# A nanobody against a HIRAN domain-containing protein

The target, a HIRAN domain-containing protein from an Alphaproteobacteria bacterium: MPLDSAILTRVTHLRISDRLYPIDSYEQASVMFRAALGAWDGPLDAVVDAALCDADGHELGYVSRSGHCWIGRRAASHGICVYAPET

The starting nanobody (VHH): QVQLVESGGGVVQPGRSLRLSCAASGSTSNISFMGWYRQAPGKQRELVASIIIRYGTTNYADSVKGRFTISRDNSKNTMYLQMNSLKPEDTAVYYCYAKAWSYSGGLFTYLGDYWGQGTQVTVSS

Backbone model:
Amino acid sequence: MPLDSAILTRVTHLRISDRLYPIDSYEQASVMFRAALGAWDGPLDAVVDAALCDADGHELGYVSRSGHCWIGRRAASHGICVYAPET
Amino acid sequence: QVQLVESGGGVVQPGRSLRLSCAASGSTSNISFMGWYRQAPGKQRELVASIIIRYGTTNYADSVKGRFTISRDNSKNTMYLQMNSLKPEDTAVYYCYAKAWSYSGGLFTYLGDYWGQGTQVTVSS
């Protein structure tokens, strides 16, 4: 089934290093964070996931180090994957 | 600042192969992500393949997985897309793409993105 369009409407920004970047899609958010990770000079398991946010900076989801986009809190076992880059 | 120039497009029969090249020049040291997008007539542009430069991590669209391979040479200024078992559905303009980021002082800094002008790939009998 298609993803809920109301969730897509509310997610408008990606937070990386406490800065907000406008996004138009989850693919764009995934590409943005993966590109940022390409500049990371530490161990990959030490980098903090990016946050998917509304316009006020409220976190609605996250982008993982693999580029997957999730709606829901990172600790929640039932988050919804809304975008997955393929290997 | 960064210039991307694609080459290798053309007209081929189904089942044949092509190799696209993307030469990057200019201020390339902060390019952290490269990839290939394609756009067929009447369709939205789609990400086909990508690579995270520092880690070599690759990702592919489902429609090309197993047939296309993204790679870089040791110079790190040229990226390739090897396209095997081409189908008419692969007909599109293929664009080279790059994003630049830096990490310094505990902060990621976004430096911009860059597009090539595109190269036409046509798969037709």

The site centres on a helical stretch of the target that includes V31, M32, R34, A35 and A36. Around it lie strand residues I16 and Y21, a loop carrying W40 and D41, and the tail, P85 to T87. Nanobody numbering is sequential, not an antibody scheme.

Every structure and outcome here is a computer prediction, not a measurement. Each step makes substitutions in the nanobody and is compared with the parent, the best design up to that point.

## CDR2 and its neighbouring loops

Q: What follows from making S102Y and F108W together in CDR3?

A: The pair is predicted to bind far worse and is dropped. In the parent, S102 only grazes target A39, while F108 nestles against target I16, A36, W40 and V47 and makes a backbone hydrogen bond to target S17. The variant has no reliable pose. Both side chains grow, so crowding is plausible, but neither can be blamed alone.

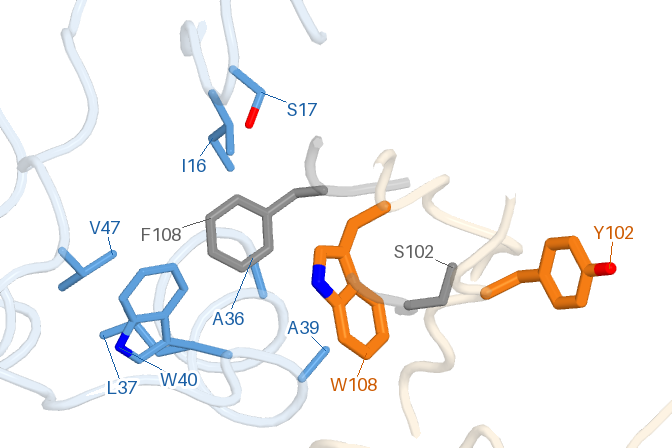
S102Y and F108W laid onto the parent's pose near target I16, A36, A39 and W40, with old side chains gray, new ones orange and target residues blue. Throughout, dashed lines are the polar contacts of just the one model drawn; the description keeps to bonds found in a majority of the models.

Q: How do I52L and Y55H, both in CDR2, compare with the parent?

A: Predicted binding is about the same, and the parent stays. Leucine lies against target R34 as isoleucine does. Histidine gives up tyrosine's contact with target L44, but keeps the hydrogen bond to the target's W40 backbone and adds one to its L37 backbone. These similar side chains seem able to do similar jobs.

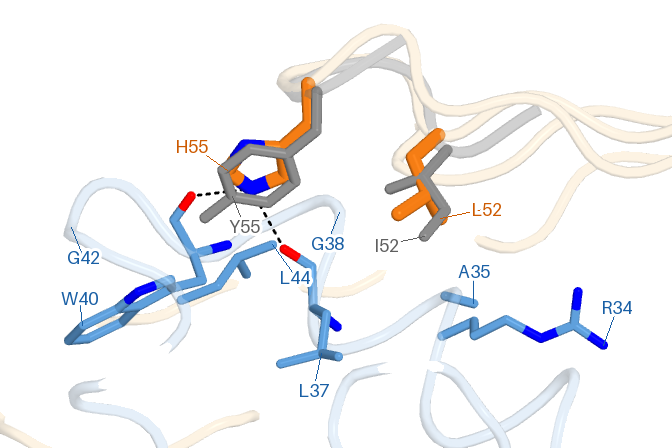
I52L and Y55H beside target R34, L37, W40 and L44.

Q: What about S50G with Y55T, in the same loop?

A: This is a large predicted loss, with no dependable pose, so neither is kept. The parent's S50 makes only glancing contact with target R34. Threonine may be too short to reach target W40 and L44 as Y55 does, and glycine may loosen CDR2; the pair cannot separate these possibilities.

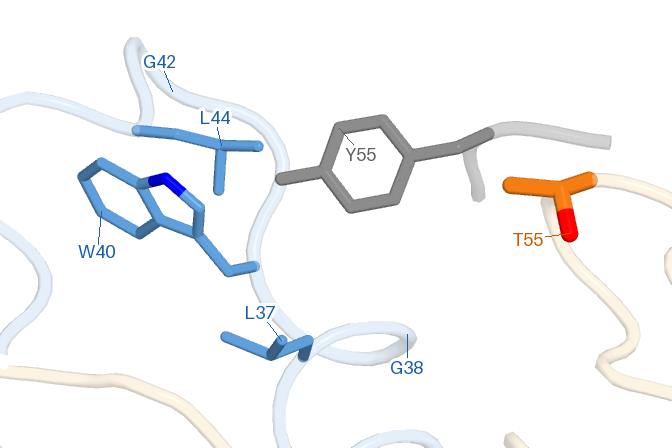
Y55T with target L37, W40 and L44.

Q: Suppose CDR1 takes S32G and CDR2 takes N59G?

A: The variant is expected to be a much weaker binder and is set aside. S32 hydrogen-bonds to the target's A35 backbone and touches its G38. N59 hydrogen-bonds to target R34 and the E86 backbone, and rests on target P85. Glycine has no side chain to offer at either spot, which may explain why no convincing pose emerges.

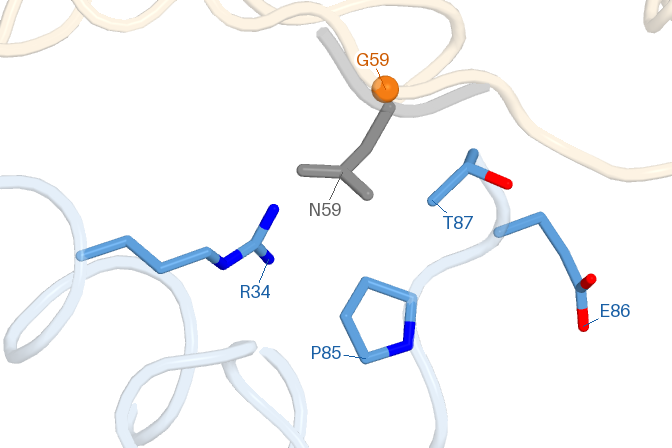
N59G laid onto the parent's pose near target R34, P85 and E86.

Q: What does R54L do on its own in CDR2?

A: It is far inferior by the score and is discarded. R54 lies along target G38, W40 and D41, hydrogen-bonding to the W40 backbone. The leucine variant cannot be placed with confidence. A long, positive side chain probably suits this loop, with its exposed backbone and acidic aspartate, better than a hydrocarbon does.

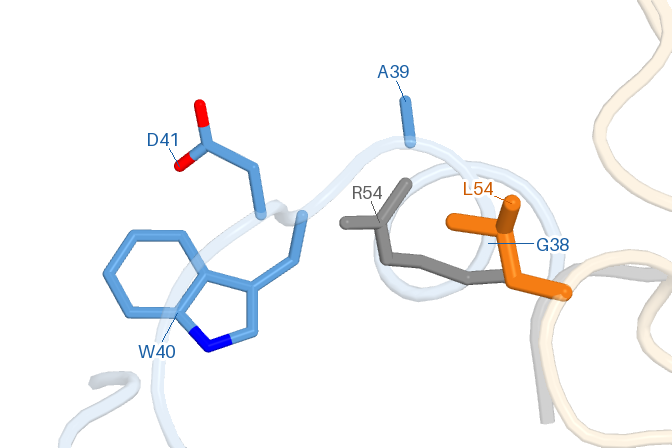
R54L laid onto the parent's pose near target G38, W40 and D41.

## CDR3 at the strands and helix

Q: How does L107M fare?

A: It is predicted to bind better and becomes the parent. Leucine only brushes target S17, whereas methionine settles against it. The unbranched, more flexible side chain probably adapts better to this edge of the site.

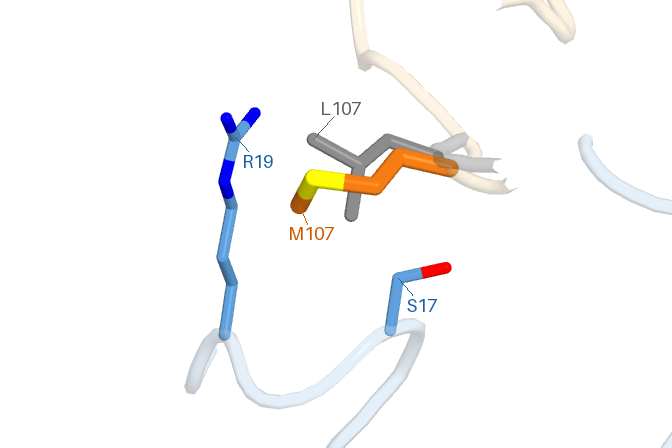
L107M beside target S17 and R19.

Q: What is the effect of W101V?

A: The result is a large predicted loss, and tryptophan stays. W101 spans target I16, Y21, M32, A35 and A36, a mostly hydrophobic patch joining strand and helix. Valine is also hydrophobic but presumably covers too little of it, and the model finds no trustworthy pose.

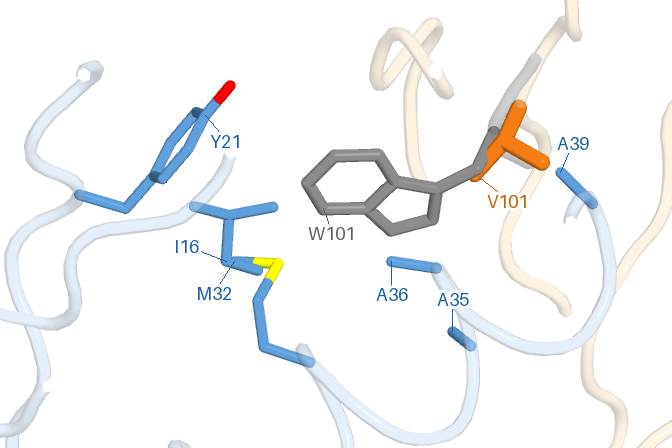
W101V laid onto the parent's pose near target I16, Y21, M32, A35 and A36.

## Around the helix and the target's W40 loop

Q: Where does Y55F in CDR2 leave the design?

A: It is roughly level by the score, so the parent is retained. Without the hydroxyl, the hydrogen bond to the target's W40 backbone goes, and the ring just skims target L37, W40 and L44. Nanobody K65 also loses its bond to the target's T87 backbone. Neither bond appears essential.

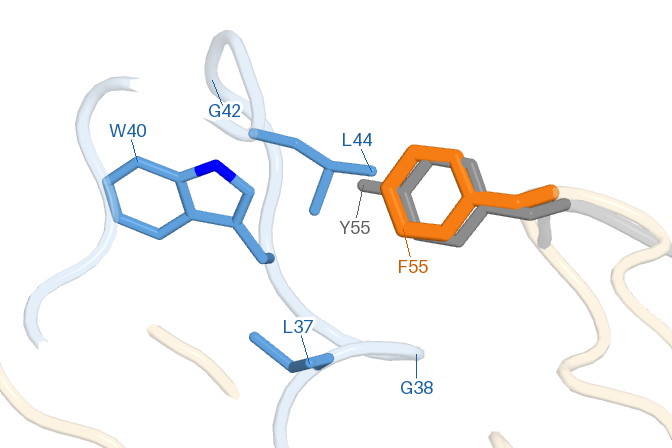
Y55F beside target L37, W40 and L44.

Q: What happens with F33S in CDR1?

A: Predicted binding hardly changes, and the substitution is not adopted. F33 covers target V31, R34 and A35; serine reaches only A35. Nanobody N59 also loses its hydrogen bond to target R34 and some contact with target E86, while nanobody F108 picks up target L37. The contacts do not readily explain so small an effect.

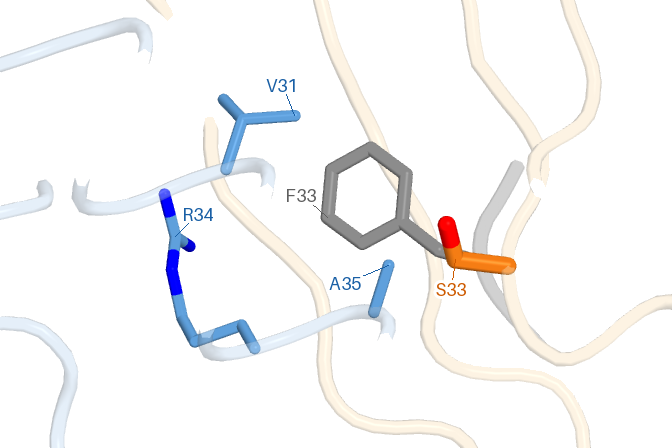
F33S beside target V31, R34 and A35.

Q: How does R54N in CDR2 combine with Y110I in CDR3?

A: The combination is predicted to bind much worse, gives no reliable pose and is dropped. Asparagine lacks the reach and charge that arginine brings to target W40 and D41, and isoleucine replaces a ring lying on target Y21 and M32. Losing arginine could suffice, as step 5 suggests, but it is not isolated here.

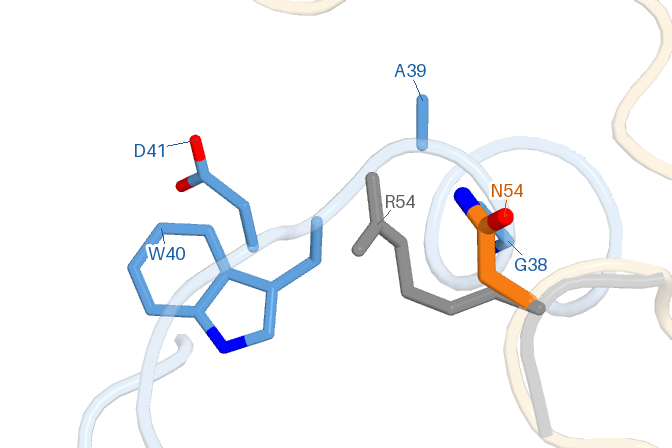
R54N laid onto the parent's pose near target G38, W40 and D41.

## CDR3 and its partners in CDR2

Q: What comes of S102I by itself?

A: A much weaker binder is expected, so serine stays. Its marginal contact with target A39 does not account for the variant having no credible pose. With step 1, this suggests that bulk here crowds the interface or disturbs the shape of CDR3.

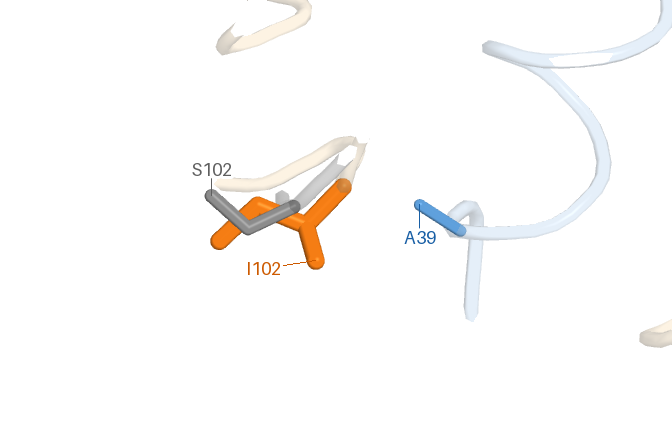
S102I laid onto the parent's pose near target A39.

Q: And I52E in CDR2 with W101L in CDR3?

A: This pair is far inferior by the score and is rejected. Glutamate might in principle pair with target R34, which I52 leans on, but no dependable pose shows that. Leucine, like valine, probably underfills tryptophan's patch around target Y21, M32 and A36. The glutamate's own effect remains unknown.

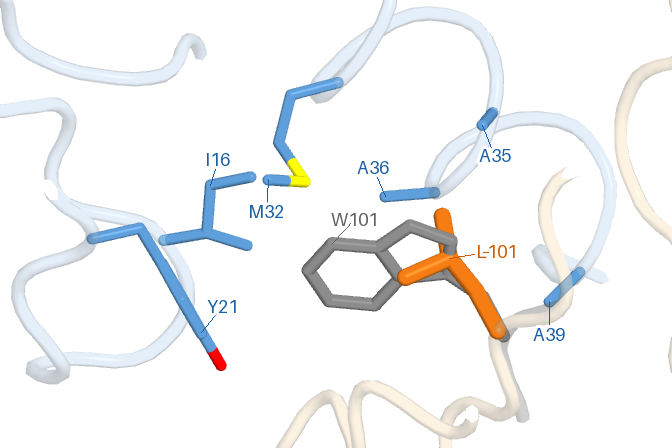
W101L laid onto the parent's pose near target Y21, M32, A35 and A36.

Q: What results from K99P and Y110P, both in CDR3?

A: Together they bring a predicted gain and form the new parent. Position 99 goes from touching target V31, M32 and A35 to A35 alone, and position 110 keeps target Y21 but releases M32. Nanobody S50 gains a hydrogen bond to target R34, while R54, N59 and F108 each give up some packing. Since contacts mostly shrink, the prolines may help by stiffening CDR3 in a suitable shape, though neither can be credited alone.

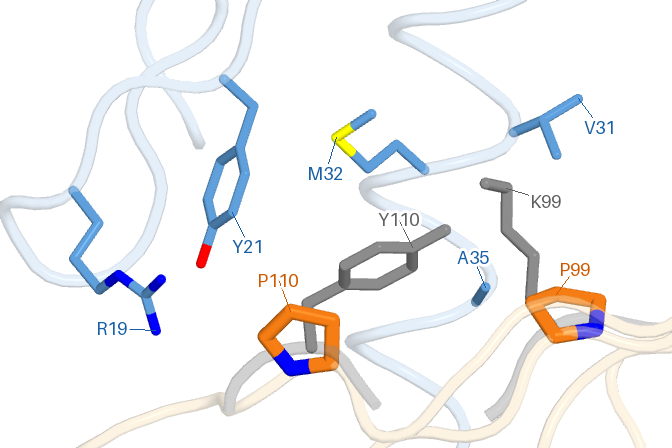
K99P and Y110P beside target Y21, V31, M32 and A35.

Q: How do N59Q in CDR2 and P99L in CDR3 perform?

A: They are predicted to bind worse and are not kept. Glutamine retains the hydrogen bond to target R34 but trades the target's E86 backbone for that of S66. Leucine adds target V31 to proline's A35 contact. Elsewhere, nanobody K65 loses a salt bridge to target E86, and F108 its backbone bond to target S17. The added packing apparently cannot offset these changes, or perhaps the lost rigidity.

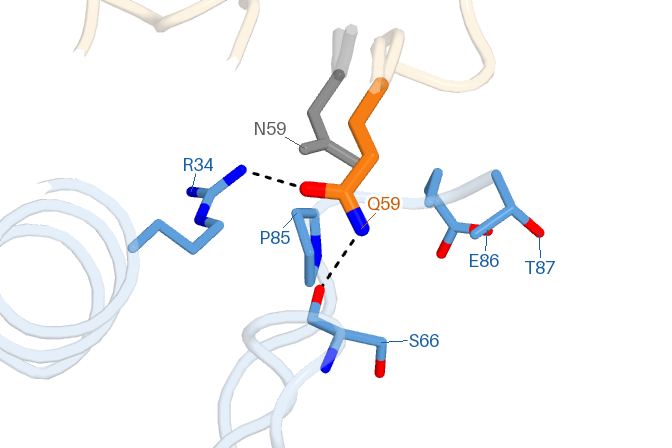
N59Q beside target R34, S66, P85 and E86.

Q: What does Y103A do in CDR3?

A: It causes a large predicted loss, and tyrosine remains. Alanine still touches target A39 and W40, and even gains a backbone-to-backbone hydrogen bond with target D41. However, nanobody R54 loses its packing on target W40, Y55 its bond to that residue's backbone, and M107 its contact with target R19. The tyrosine ring may help hold these neighbours in place.

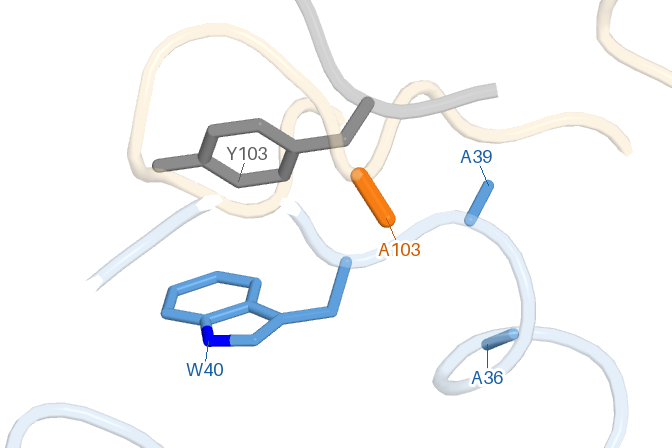
Y103A beside target A36, A39 and W40.

Q: What if CDR2 takes S50N and N59Y?

A: The design is expected to be a far weaker binder and is not carried forward. N50 preserves serine's hydrogen bond to target R34. Y59 lies against target R34, P85 and T87 but forms neither of asparagine's bonds, to R34 and the E86 backbone. Nanobody R54, Y103 and F108 also lose contacts. Extra bulk may shift the interface, though either substitution could be responsible.

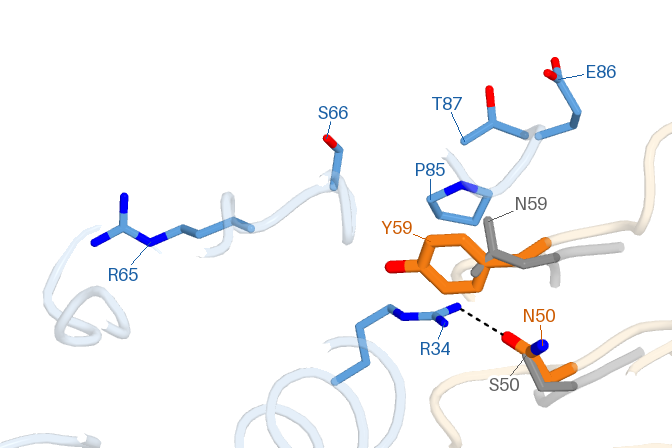
S50N and N59Y beside target R34, P85, E86 and T87.

## CDR1 against the helix

Q: How does F33I compare with the parent?

A: It is much inferior by the score, so phenylalanine stays. Isoleucine holds target R34 and A35 but loses V31, and the backbone bond from nanobody F108 moves from target S17 to Y21. Serine also loses V31 with little effect, albeit in an earlier parent, so isoleucine's branched shape or the CDR3 shift may matter more.

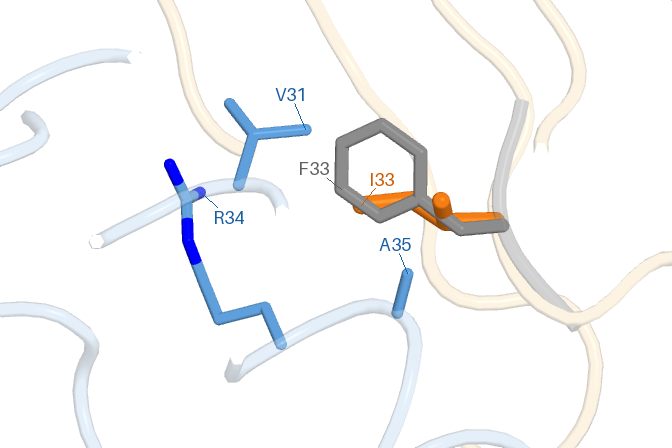
F33I beside target V31, R34 and A35.

Q: And F33Y?

A: It is predicted to bind far worse and is dropped. The nanobody adopts a different pose, in which tyrosine hydrogen-bonds to target Q28 and contacts V31, M32 and A35, leaving R34. The added hydroxyl may not fit the original arrangement.

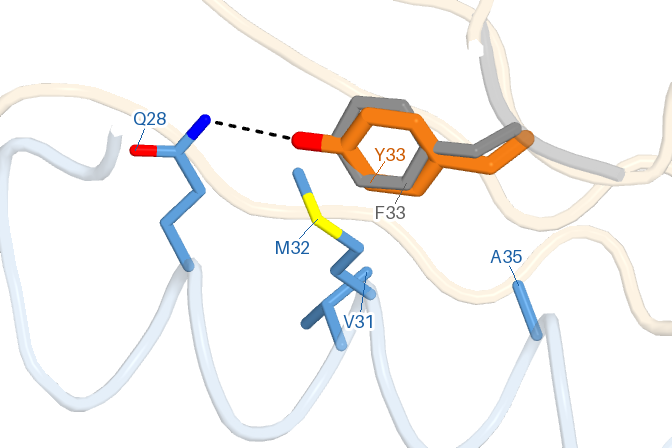
F33Y near target Q28, V31, M32 and A35, with the parent laid onto the new pose.

## What this target wants

The best design comes from step 13 and carries L107M, K99P and Y110P. It is predicted to bind far better than the start, with a confidently modelled interface.

Its sequence: QVQLVESGGGVVQPGRSLRLSCAASGSTSNISFMGWYRQAPGKQRELVASIIIRYGTTNYADSVKGRFTISRDNSKNTMYLQMNSLKPEDTAVYYCYAPAWSYSGGMFTPLGDYWGQGTQVTVSS

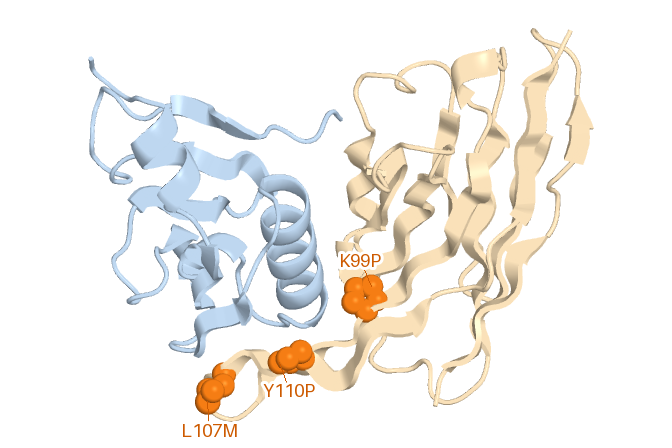
The final complex, with the target pale blue, the nanobody pale orange and side chains that differ from the start as orange spheres.

In CDR3, the predictions favor large aromatics: W101 on target Y21, M32, A35 and A36, and Y103 on target A39 and W40. F108 adds packing on target I16, A36 and W40, though it is never varied alone. They also favor flexible methionine at 107, a small serine at 102, and prolines at 99 and 110 as a pair.

In CDR2, they favor a long, positive R54 against the target's W40 and D41 loop. Position 55 accepts several rings, with or without a hydrogen bond. The compact, polar S50 and N59 bond to target R34, although the evidence for them comes only from paired substitutions. Framework residues Y60 and K65 hold the target's tail. In CDR1, phenylalanine suits position 33, and serine is tolerated in the one parent tested.

The predictions argue against shrinking W101 or Y103, replacing R54, enlarging S102, or putting isoleucine or tyrosine at 33. An extra contact is no guarantee of a predicted gain when neighbouring contacts are lost.